Biochemist: Which surface of the target does the binder cover?

Structural biologist: The target is the laminin G-like domain of mouse NELL1, or protein kinase C-binding protein NELL1. The binder, an 84-residue miniprotein, lays its first strand along an exposed strand edge and covers a neighboring helix and loops. All structures and outcomes here are computed predictions, with no laboratory measurement behind them.

Biochemist: The target sequence is: AFLFQDVQREIHSAPHVSEKLIQLFRNKSEFTFLATVQQKPSTSGVILSIRELEHSYFELESSGPREEIRYHYIHGGKPRTEALPYRMADGQWHKVALSVSASHLLLHVDCNRIYERVIDPPETNLPPGSNLWLGQRNQKHGFFKGIIQDGKIIFMPNGFITQCPNLNRTC

The starting binder is: MRRRYKEKLKRALELLESGRFSISVAFELSFEDGRLFADLFIFFFDEDGDERPHRYAAFRLEDEEDLTEEERSLFEAILEALSR

Modelled complex:
């Protein structure tokens, strides 16, 4: 469990971890990000950001004031954002899973499929110098307030089944 | 510790090379003693339609410098296979 109360911190991947991240993301069209979070009510913060310099190639943000979960990515060299109405900054524990398969986005919260959206396919060929940030966007911004645990990136479109095995069933 | 990694890496490569499984990998993140760690896990799925992942082998990336030459070679082979 990661308690994020301080505003000044630098929680990011070491260079060799970043290099493996870049290697594993190369030419991928499918992945799932998973986390279990408890966010201080009405705050905004970034759960995870994978970025190089000024571009977030993957970023999951929860905004209490907007009552939105926001997914940021790159397509065709340009930033894109999917704003998904959901009030997660409420002080309660939530399981979050965001899955991408090419142009198909799924959001699960607490083992319920909340949103399914068509998106531009996210760029996954991360440039050299990309780093992973936990609980913040970059060195100075986007600090998450609360607890993040069980963070995981799985390179498959249905990674939510590791959090929520009953969702793997077919009718 | 070194015996643990060698055997896990050998088994993972054997499963990858068998061709009998759909395979995925995960970064699992942990925060210990004020530091961020990343663990690689390999997930295997049966070809017969069982979609429950078989979680196999954990490898902490921060331990990579402590790998033997054989362990590093196995690790690189696994990453190469997964990157295709």
């Amino acid at each position: 469990a990661f308690l994020f109360q301080d505003v000044q911190r630098e929680i990011h991947s070491a260079p060799h971890v970043s290099e493996k991240l870049i290697q594993l993301f190369r030419n991928k069209s499918e992945f799932t990000f998973l986390a279990t979070v408890q966010q201080k009510p009405s705050t905004s913060g970034v759960i995870l950001s994978i970025r190089e310099l000024e571009h977030s190639y993957f970023e999951l943000e929860s905004s209490g004031p907007r009552e939105e979960i926001r997914y940021h990515y790159i397509h065709g060299g340009k930033p894109r954002t999917e704003a998904l109405p959901y009030r997660m900054a409420d002080g309660q524990w939530h399981k979050v899973a965001l899955s991408v398969s090419a142009s198909h986005l799924l959001l699960h919260v607490d083992c319920n499929r909340i949103y399914e959206r068509v998106i531009d396919p996210p760029e996954t060929n991360l440039p050299p110098g990309s780093n992973l940030w936990l609980g913040q966007r970059n060195q100075k911004h986007g600090f998450f307030k609360g607890i993040i645990q069980d963070g995981k990136i799985i390179f498959m479109p249905n990674g939510f089944i590791t959090q929520c095995p009953n969702l793997n069933r077919t009718c | 510790m070194r015996r643990r990694y060698k055997e896990k890496l050998k088994r993972a490569l054997e499963l990858l090379e068998s061709g009998r499984f759909s395979i995925s990998v995960a970064f699992e993140l942990s925060f210990e003693d004020g530091r961020l760690f990343a663990d690689l896990f390999i997930f295997f799925f049966d070809e017969d339609g069982d979609e429950r992942p078989h979680r196999y082998a954990a490898f902490r990336l921060e331990d990579e410098e402590d790998l033997t030459e054989e362990e590093r070679s196995l690790f690189e082979a696994i990453l190469e296979a997964l990157s295709r």

What happens with glutamate in place of the binder's Phe27 and methionine in place of Leu79?

Structural biologist: Predicted binding is reduced, and the model cannot place the binder reliably. Phe27, in the first strand, rests against the target's Lys20, Leu21 and Leu24, while helical Leu79 meets Lys20. Burying a charge beside leucines is probably costly, though the mutations aren't tested separately.

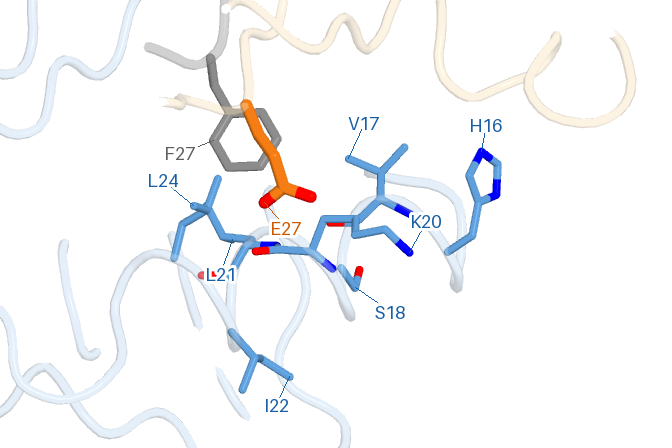
Glutamate in place of Phe27, overlaid on the earlier pose near target Lys20, Leu21 and Leu24, with the old side chain gray, the new orange and target residues blue. Throughout, dashed lines are the polar contacts of just the one model drawn; the text goes by what most predictions agree on, which may be fewer bonds.

Biochemist: And isoleucine in place of Phe31?

Structural biologist: Predicted affinity increases. This first-strand position keeps the target's Phe2 and Ile11 and adds Phe4 and Leu134, so a compact, branched side chain seems to fit the hydrophobic patch better than a ring. The variant becomes the current lead.

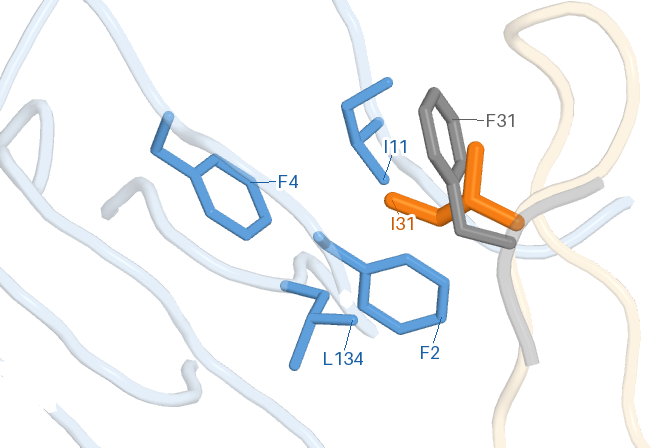
Isoleucine in place of Phe31, with target Phe2, Phe4, Ile11 and Leu134.

Biochemist: What about glutamate in place of Phe27 with proline in place of Leu36?

Structural biologist: That gives a large predicted loss, with no dependable pose. Leu36, in the second strand, normally covers the target's Ile11, His12, Ser13 and Leu134. Proline could distort that strand, compounding the charge at 27.

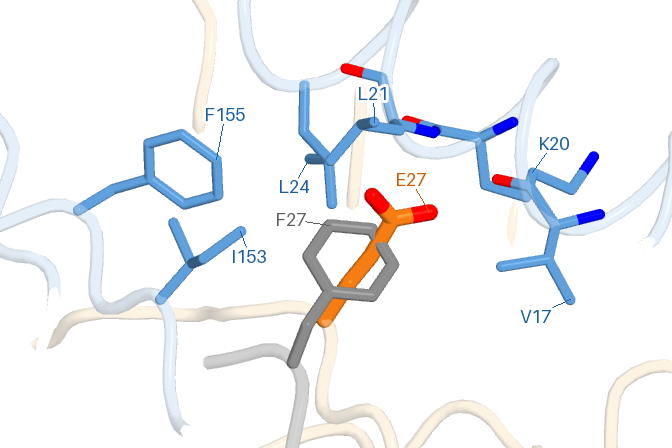
Glutamate in place of Phe27, overlaid on the earlier pose near target Leu21, Leu24 and Phe155.

Biochemist: Glutamate in place of Phe27, plus phenylalanine in place of Ile31?

Structural biologist: Predicted binding is sharply reduced, and the pose is again uncertain. Phenylalanine at 31 docks in the starting design, so the failure to dock probably reflects glutamate facing the target's leucines.

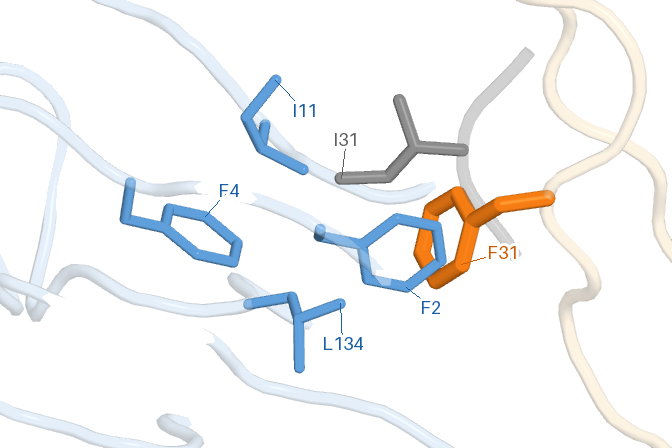
Phenylalanine in place of Ile31, overlaid on the earlier pose near target Phe2, Phe4, Ile11 and Leu134.

Biochemist: Threonine in place of Ser30?

Structural biologist: Predicted binding is essentially unchanged. Although this position is in the first strand, neither side chain touches the target consistently. The current lead keeps serine.

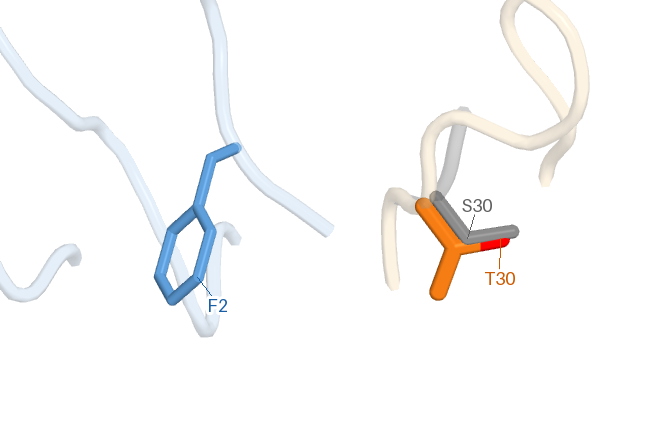
Threonine in place of Ser30, with target Phe2.

Biochemist: How about histidine in place of Leu61 and asparagine in place of Glu64?

Structural biologist: Predicted affinity decreases greatly. In the binder's second helix, Leu61 lies against the target's Val17 and Lys20 and makes a backbone hydrogen bond to His16; histidine retains only Lys20. Asparagine gives up Glu64's salt bridge to Lys20. Either change could loosen the hold on the target helix.

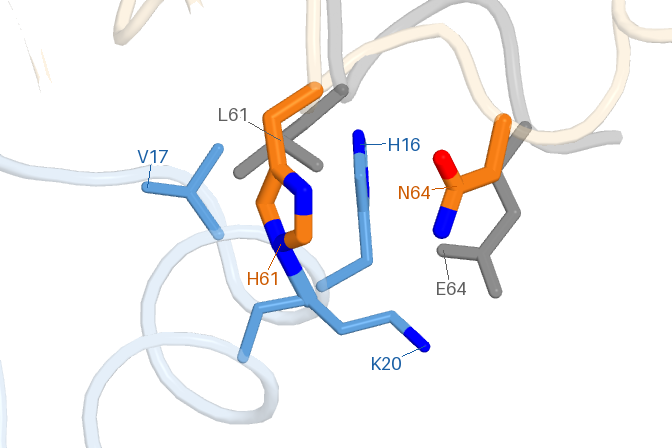
Histidine in place of Leu61 and asparagine in place of Glu64, with target His16, Val17 and Lys20.

Biochemist: Glutamine in place of Phe27 and tryptophan in place of Phe43?

Structural biologist: The pair is predicted to destabilize the complex severely, leaving no trustworthy pose. Even uncharged, a polar residue may suit the target's Leu21 and Leu24 poorly. Second-strand Phe43 only grazes the target's Lys152 and Ile154, but tryptophan's bulk could also contribute.

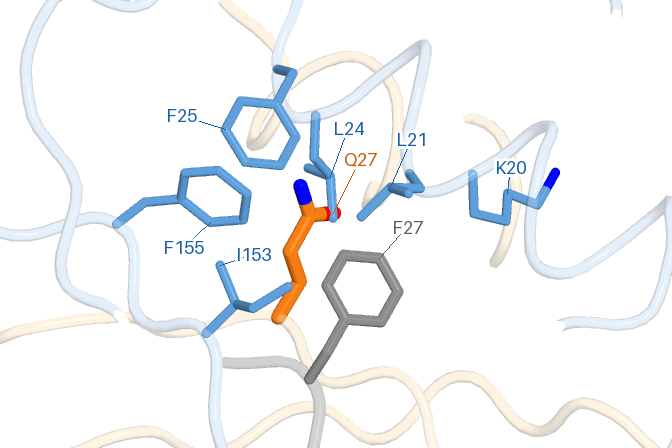
Glutamine in place of Phe27, overlaid on the earlier pose near target Leu21, Leu24 and Phe155.

Biochemist: What does lysine in place of Glu62 do?

Structural biologist: It causes a large predicted loss by itself, and the binder finds no settled position. Glu62, in the second helix, merely brushes the target's His16 and Val17, so contacts don't explain this. A positive charge may be unwelcome near a helix bearing Lys20.

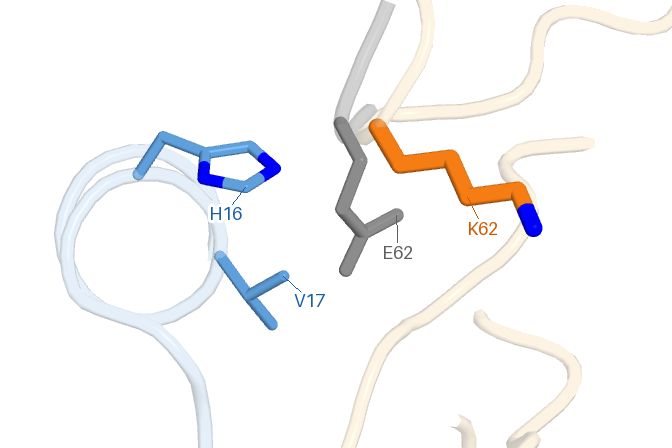
Lysine in place of Glu62, with target His16 and Val17.

Biochemist: Leucine in place of Phe27, with asparagine in place of Asp66?

Structural biologist: Predicted binding is improved, and both mutations enter the current lead. Leucine keeps the target's Leu24 and the backbone hydrogen bond to Ile153, but relinquishes Lys20, Leu21 and Phe155. Position 66 stays out of steady contact. The contacts don't account for the gain, and neither mutation can be credited alone.

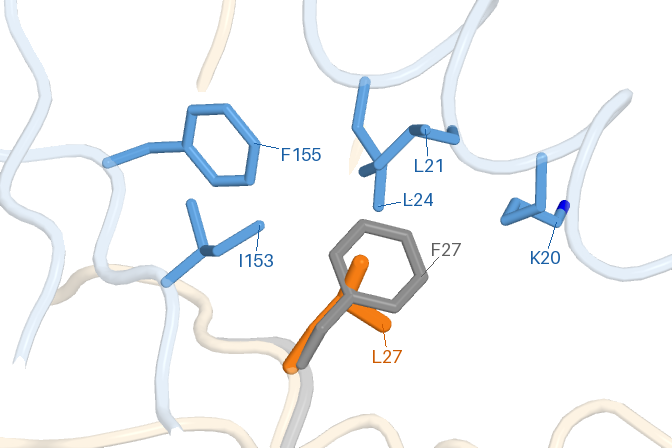
Leucine in place of Phe27, with target Lys20, Leu21, Leu24, Ile153 and Phe155.

Biochemist: Glutamate in place of Leu27 and phenylalanine in place of Ile31?

Structural biologist: Predicted affinity drops steeply, with no reliable docking. The variant replaces both Leu27, which meets the target's Leu24, and Ile31, which fits the patch around Phe4. Burying glutamate is again the likelier problem.

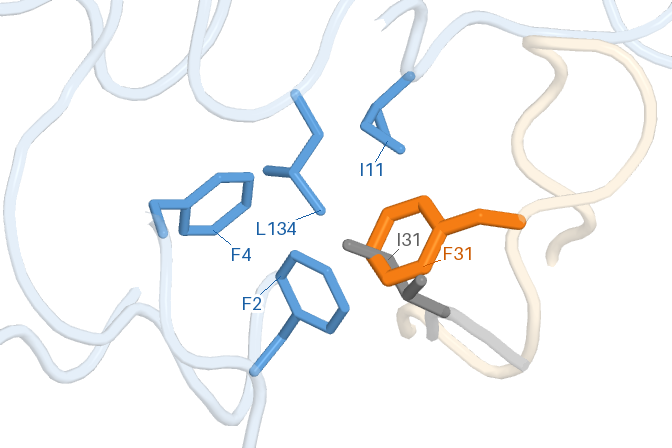
Phenylalanine in place of Ile31, overlaid on the earlier pose near target Phe2, Phe4, Ile11 and Leu134.

Biochemist: Phenylalanine in place of Leu27, and valine in place of Leu40?

Structural biologist: The result is a predicted loss. The ring regains the target's Lys20 and Leu21, while the shorter valine, in the second strand, loses a marginal touch on Leu24. Either could be responsible, but broader contact at 27 doesn't guarantee a better prediction.

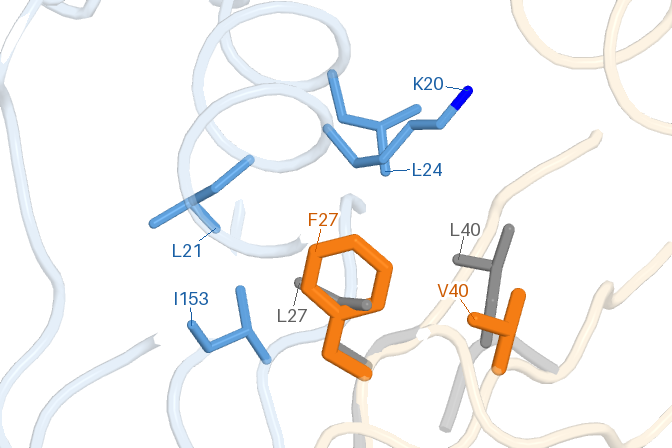
Phenylalanine in place of Leu27 and valine in place of Leu40, with target Lys20, Leu21, Leu24 and Ile153.

Biochemist: What of phenylalanine in place of Glu51 and glutamate in place of Leu61?

Structural biologist: Predicted binding is greatly reduced. Phe51, in a loop, settles against the target's Ile161 and Thr162, but Glu61 loses leucine's packing on Val17 and Lys20 and only skims Ala14 and His16. Both polar replacements at 61 accompany large losses, suggesting a need for hydrophobic cover, though neither is isolated.

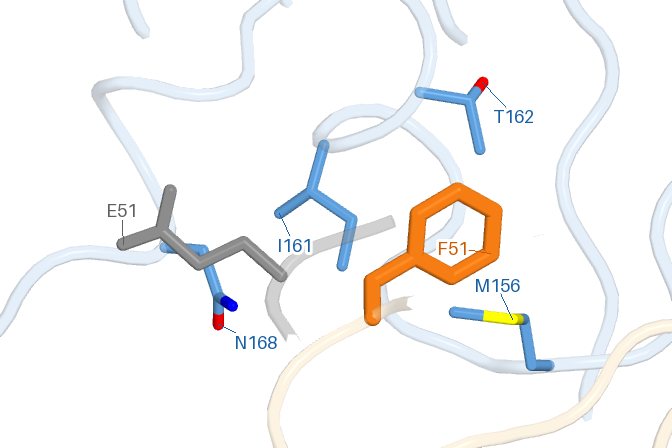
Phenylalanine in place of Glu51, with the old binder overlaid on the new pose, near target Ile161, Thr162 and Asn168.

Biochemist: Tyrosine in place of Phe43?

Structural biologist: Predicted affinity stays about level. Phenylalanine has no steady contact in the current lead, whereas tyrosine hydrogen-bonds to the target's Lys152 and rests on Ile154. The new bond may only replace one with water. Phenylalanine stays.

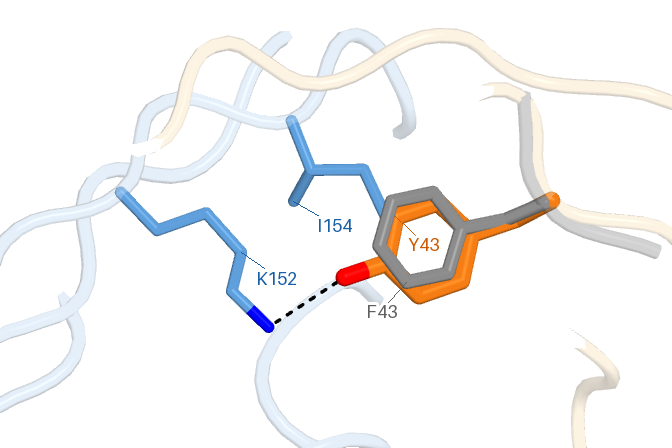
Tyrosine in place of Phe43, with target Lys152 and Ile154.

Biochemist: Alanine in place of Phe45 and isoleucine in place of Pro53?

Structural biologist: There is no clear predicted gain or loss, and neither is kept. Alanine, in the second strand, retains the target's Met156 but loses Ile161, and loop position 53 loosens its contact with Thr162. The binder's Phe43 now reaches Met156, so this edge may be adaptable.

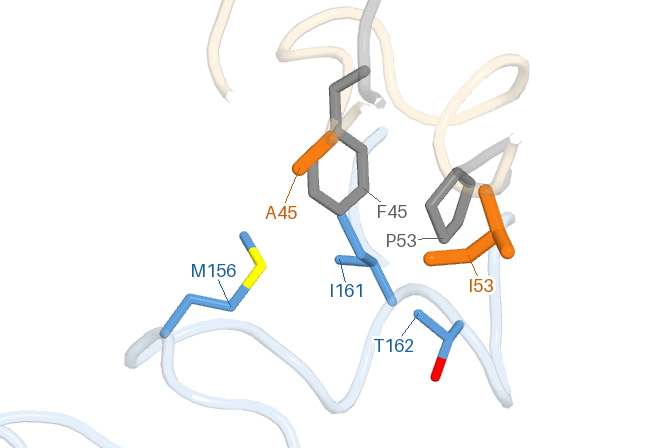
Alanine in place of Phe45 and isoleucine in place of Pro53, with target Met156, Ile161 and Thr162.

Biochemist: Arginine in place of Glu62, and phenylalanine in place of Ser83?

Structural biologist: Together they are predicted to destabilize the complex strongly. Position 62 trades packing on the target's Val17 for a backbone hydrogen bond to His16, while Phe83, in the third helix, gains packing on Leu24 and Lys28. Given the lysine variant, positive charge at 62 is the likelier cause.

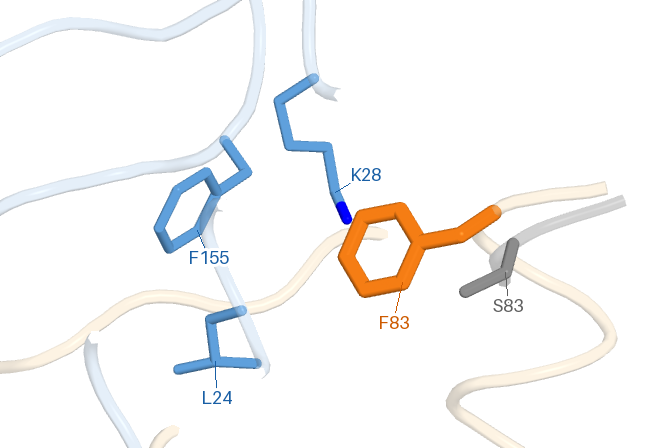
Phenylalanine in place of Ser83, with target Leu24, Lys28 and Phe155.

Biochemist: Tryptophan in place of Leu29, with asparagine in place of Glu64?

Structural biologist: Predicted binding is about the same, so the current lead stands. In the first strand, tryptophan keeps the backbone bond to the target's Gly151 and reaches Phe33, Leu48, Lys152 and Ile153, though it loses Leu134. Asn64 loses the His16 contact and Lys20 salt bridge. The effects may cancel, or both may be small; the salt bridge appears dispensable here.

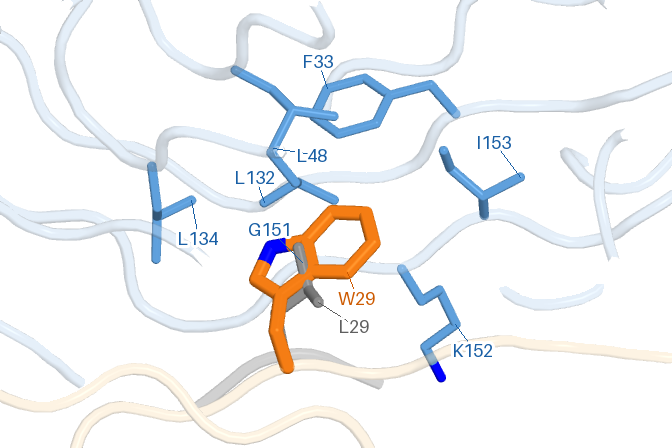
Tryptophan in place of Leu29, with target Phe33, Leu48, Leu132 and Ile153.

Biochemist: Methionine in place of Leu27 and isoleucine in place of Leu40?

Structural biologist: Predicted affinity hardly moves, and neither is adopted. Methionine extends beyond the target's Leu24 to Val17, Lys20 and Leu21, while position 40 remains marginal. The site seems to accept several nonpolar shapes.

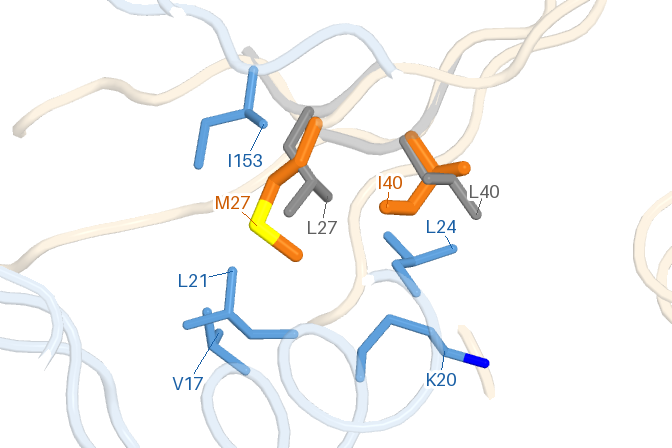
Methionine in place of Leu27 and isoleucine in place of Leu40, with target Val17, Lys20, Leu21 and Leu24.

Biochemist: Glutamate in place of Asp48 and methionine in place of Leu79?

Structural biologist: That brings a large predicted gain, and both are carried forward. Leu79 only grazes the target's Gln23 and Leu24 in the current lead; the longer, flexible methionine lies against both and Lys20, which the binder's Phe75 now also meets. Loop position 48 makes no steady contact either way. Methionine is the plausible source, though not isolated, and its earlier failure probably reflects the accompanying Glu27.

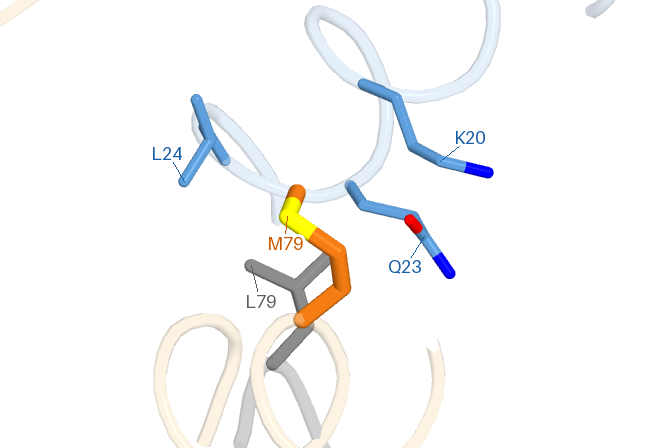
Methionine in place of Leu79, with the old binder overlaid on the new pose, near target Lys20, Gln23 and Leu24.

Biochemist: Which design is best overall?

Structural biologist: That last variant, carrying Leu27, Ile31, Glu48, Asn66 and Met79. Its interface is confidently modelled, and its predicted binding is far better than the starting design's.

Its sequence is: MRRRYKEKLKRALELLESGRFSISVALELSIEDGRLFADLFIFFFDEEGDERPHRYAAFRLEDEENLTEEERSLFEAIMEALSR

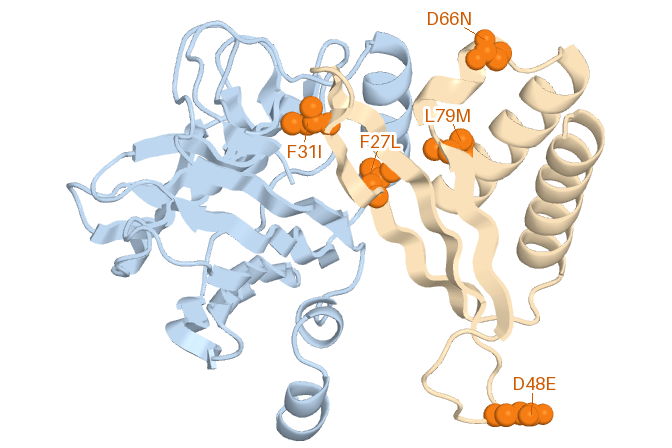
The whole final complex, with the target pale blue, the binder pale orange and side chains that differ from the start as orange spheres.

Biochemist: So what does this target want from a binder?

Structural biologist: The predictions favor a strand whose positions 25, 27 and 29 pair through the backbone with the target's Phe155, Ile153 and Gly151. Its side chains should be nonpolar at 27 and 29 and compact and branched at 31, with Leu36 alongside covering the target's Ile11 and Leu134.

Against the target helix, they favor leucine at 61, glutamate at 62 and, probably, methionine at 79. The binder's Glu28 and Glu64 form salt bridges with the target's Lys152 and Lys20, though the latter appears replaceable. Binder positions 30, 43, 45 and 53 look tolerant of some change.

They disfavor positive charge at 62 and, judging from paired mutations, polar or charged side chains at 27 and 61. Extra contacts alone often bring no predicted gain.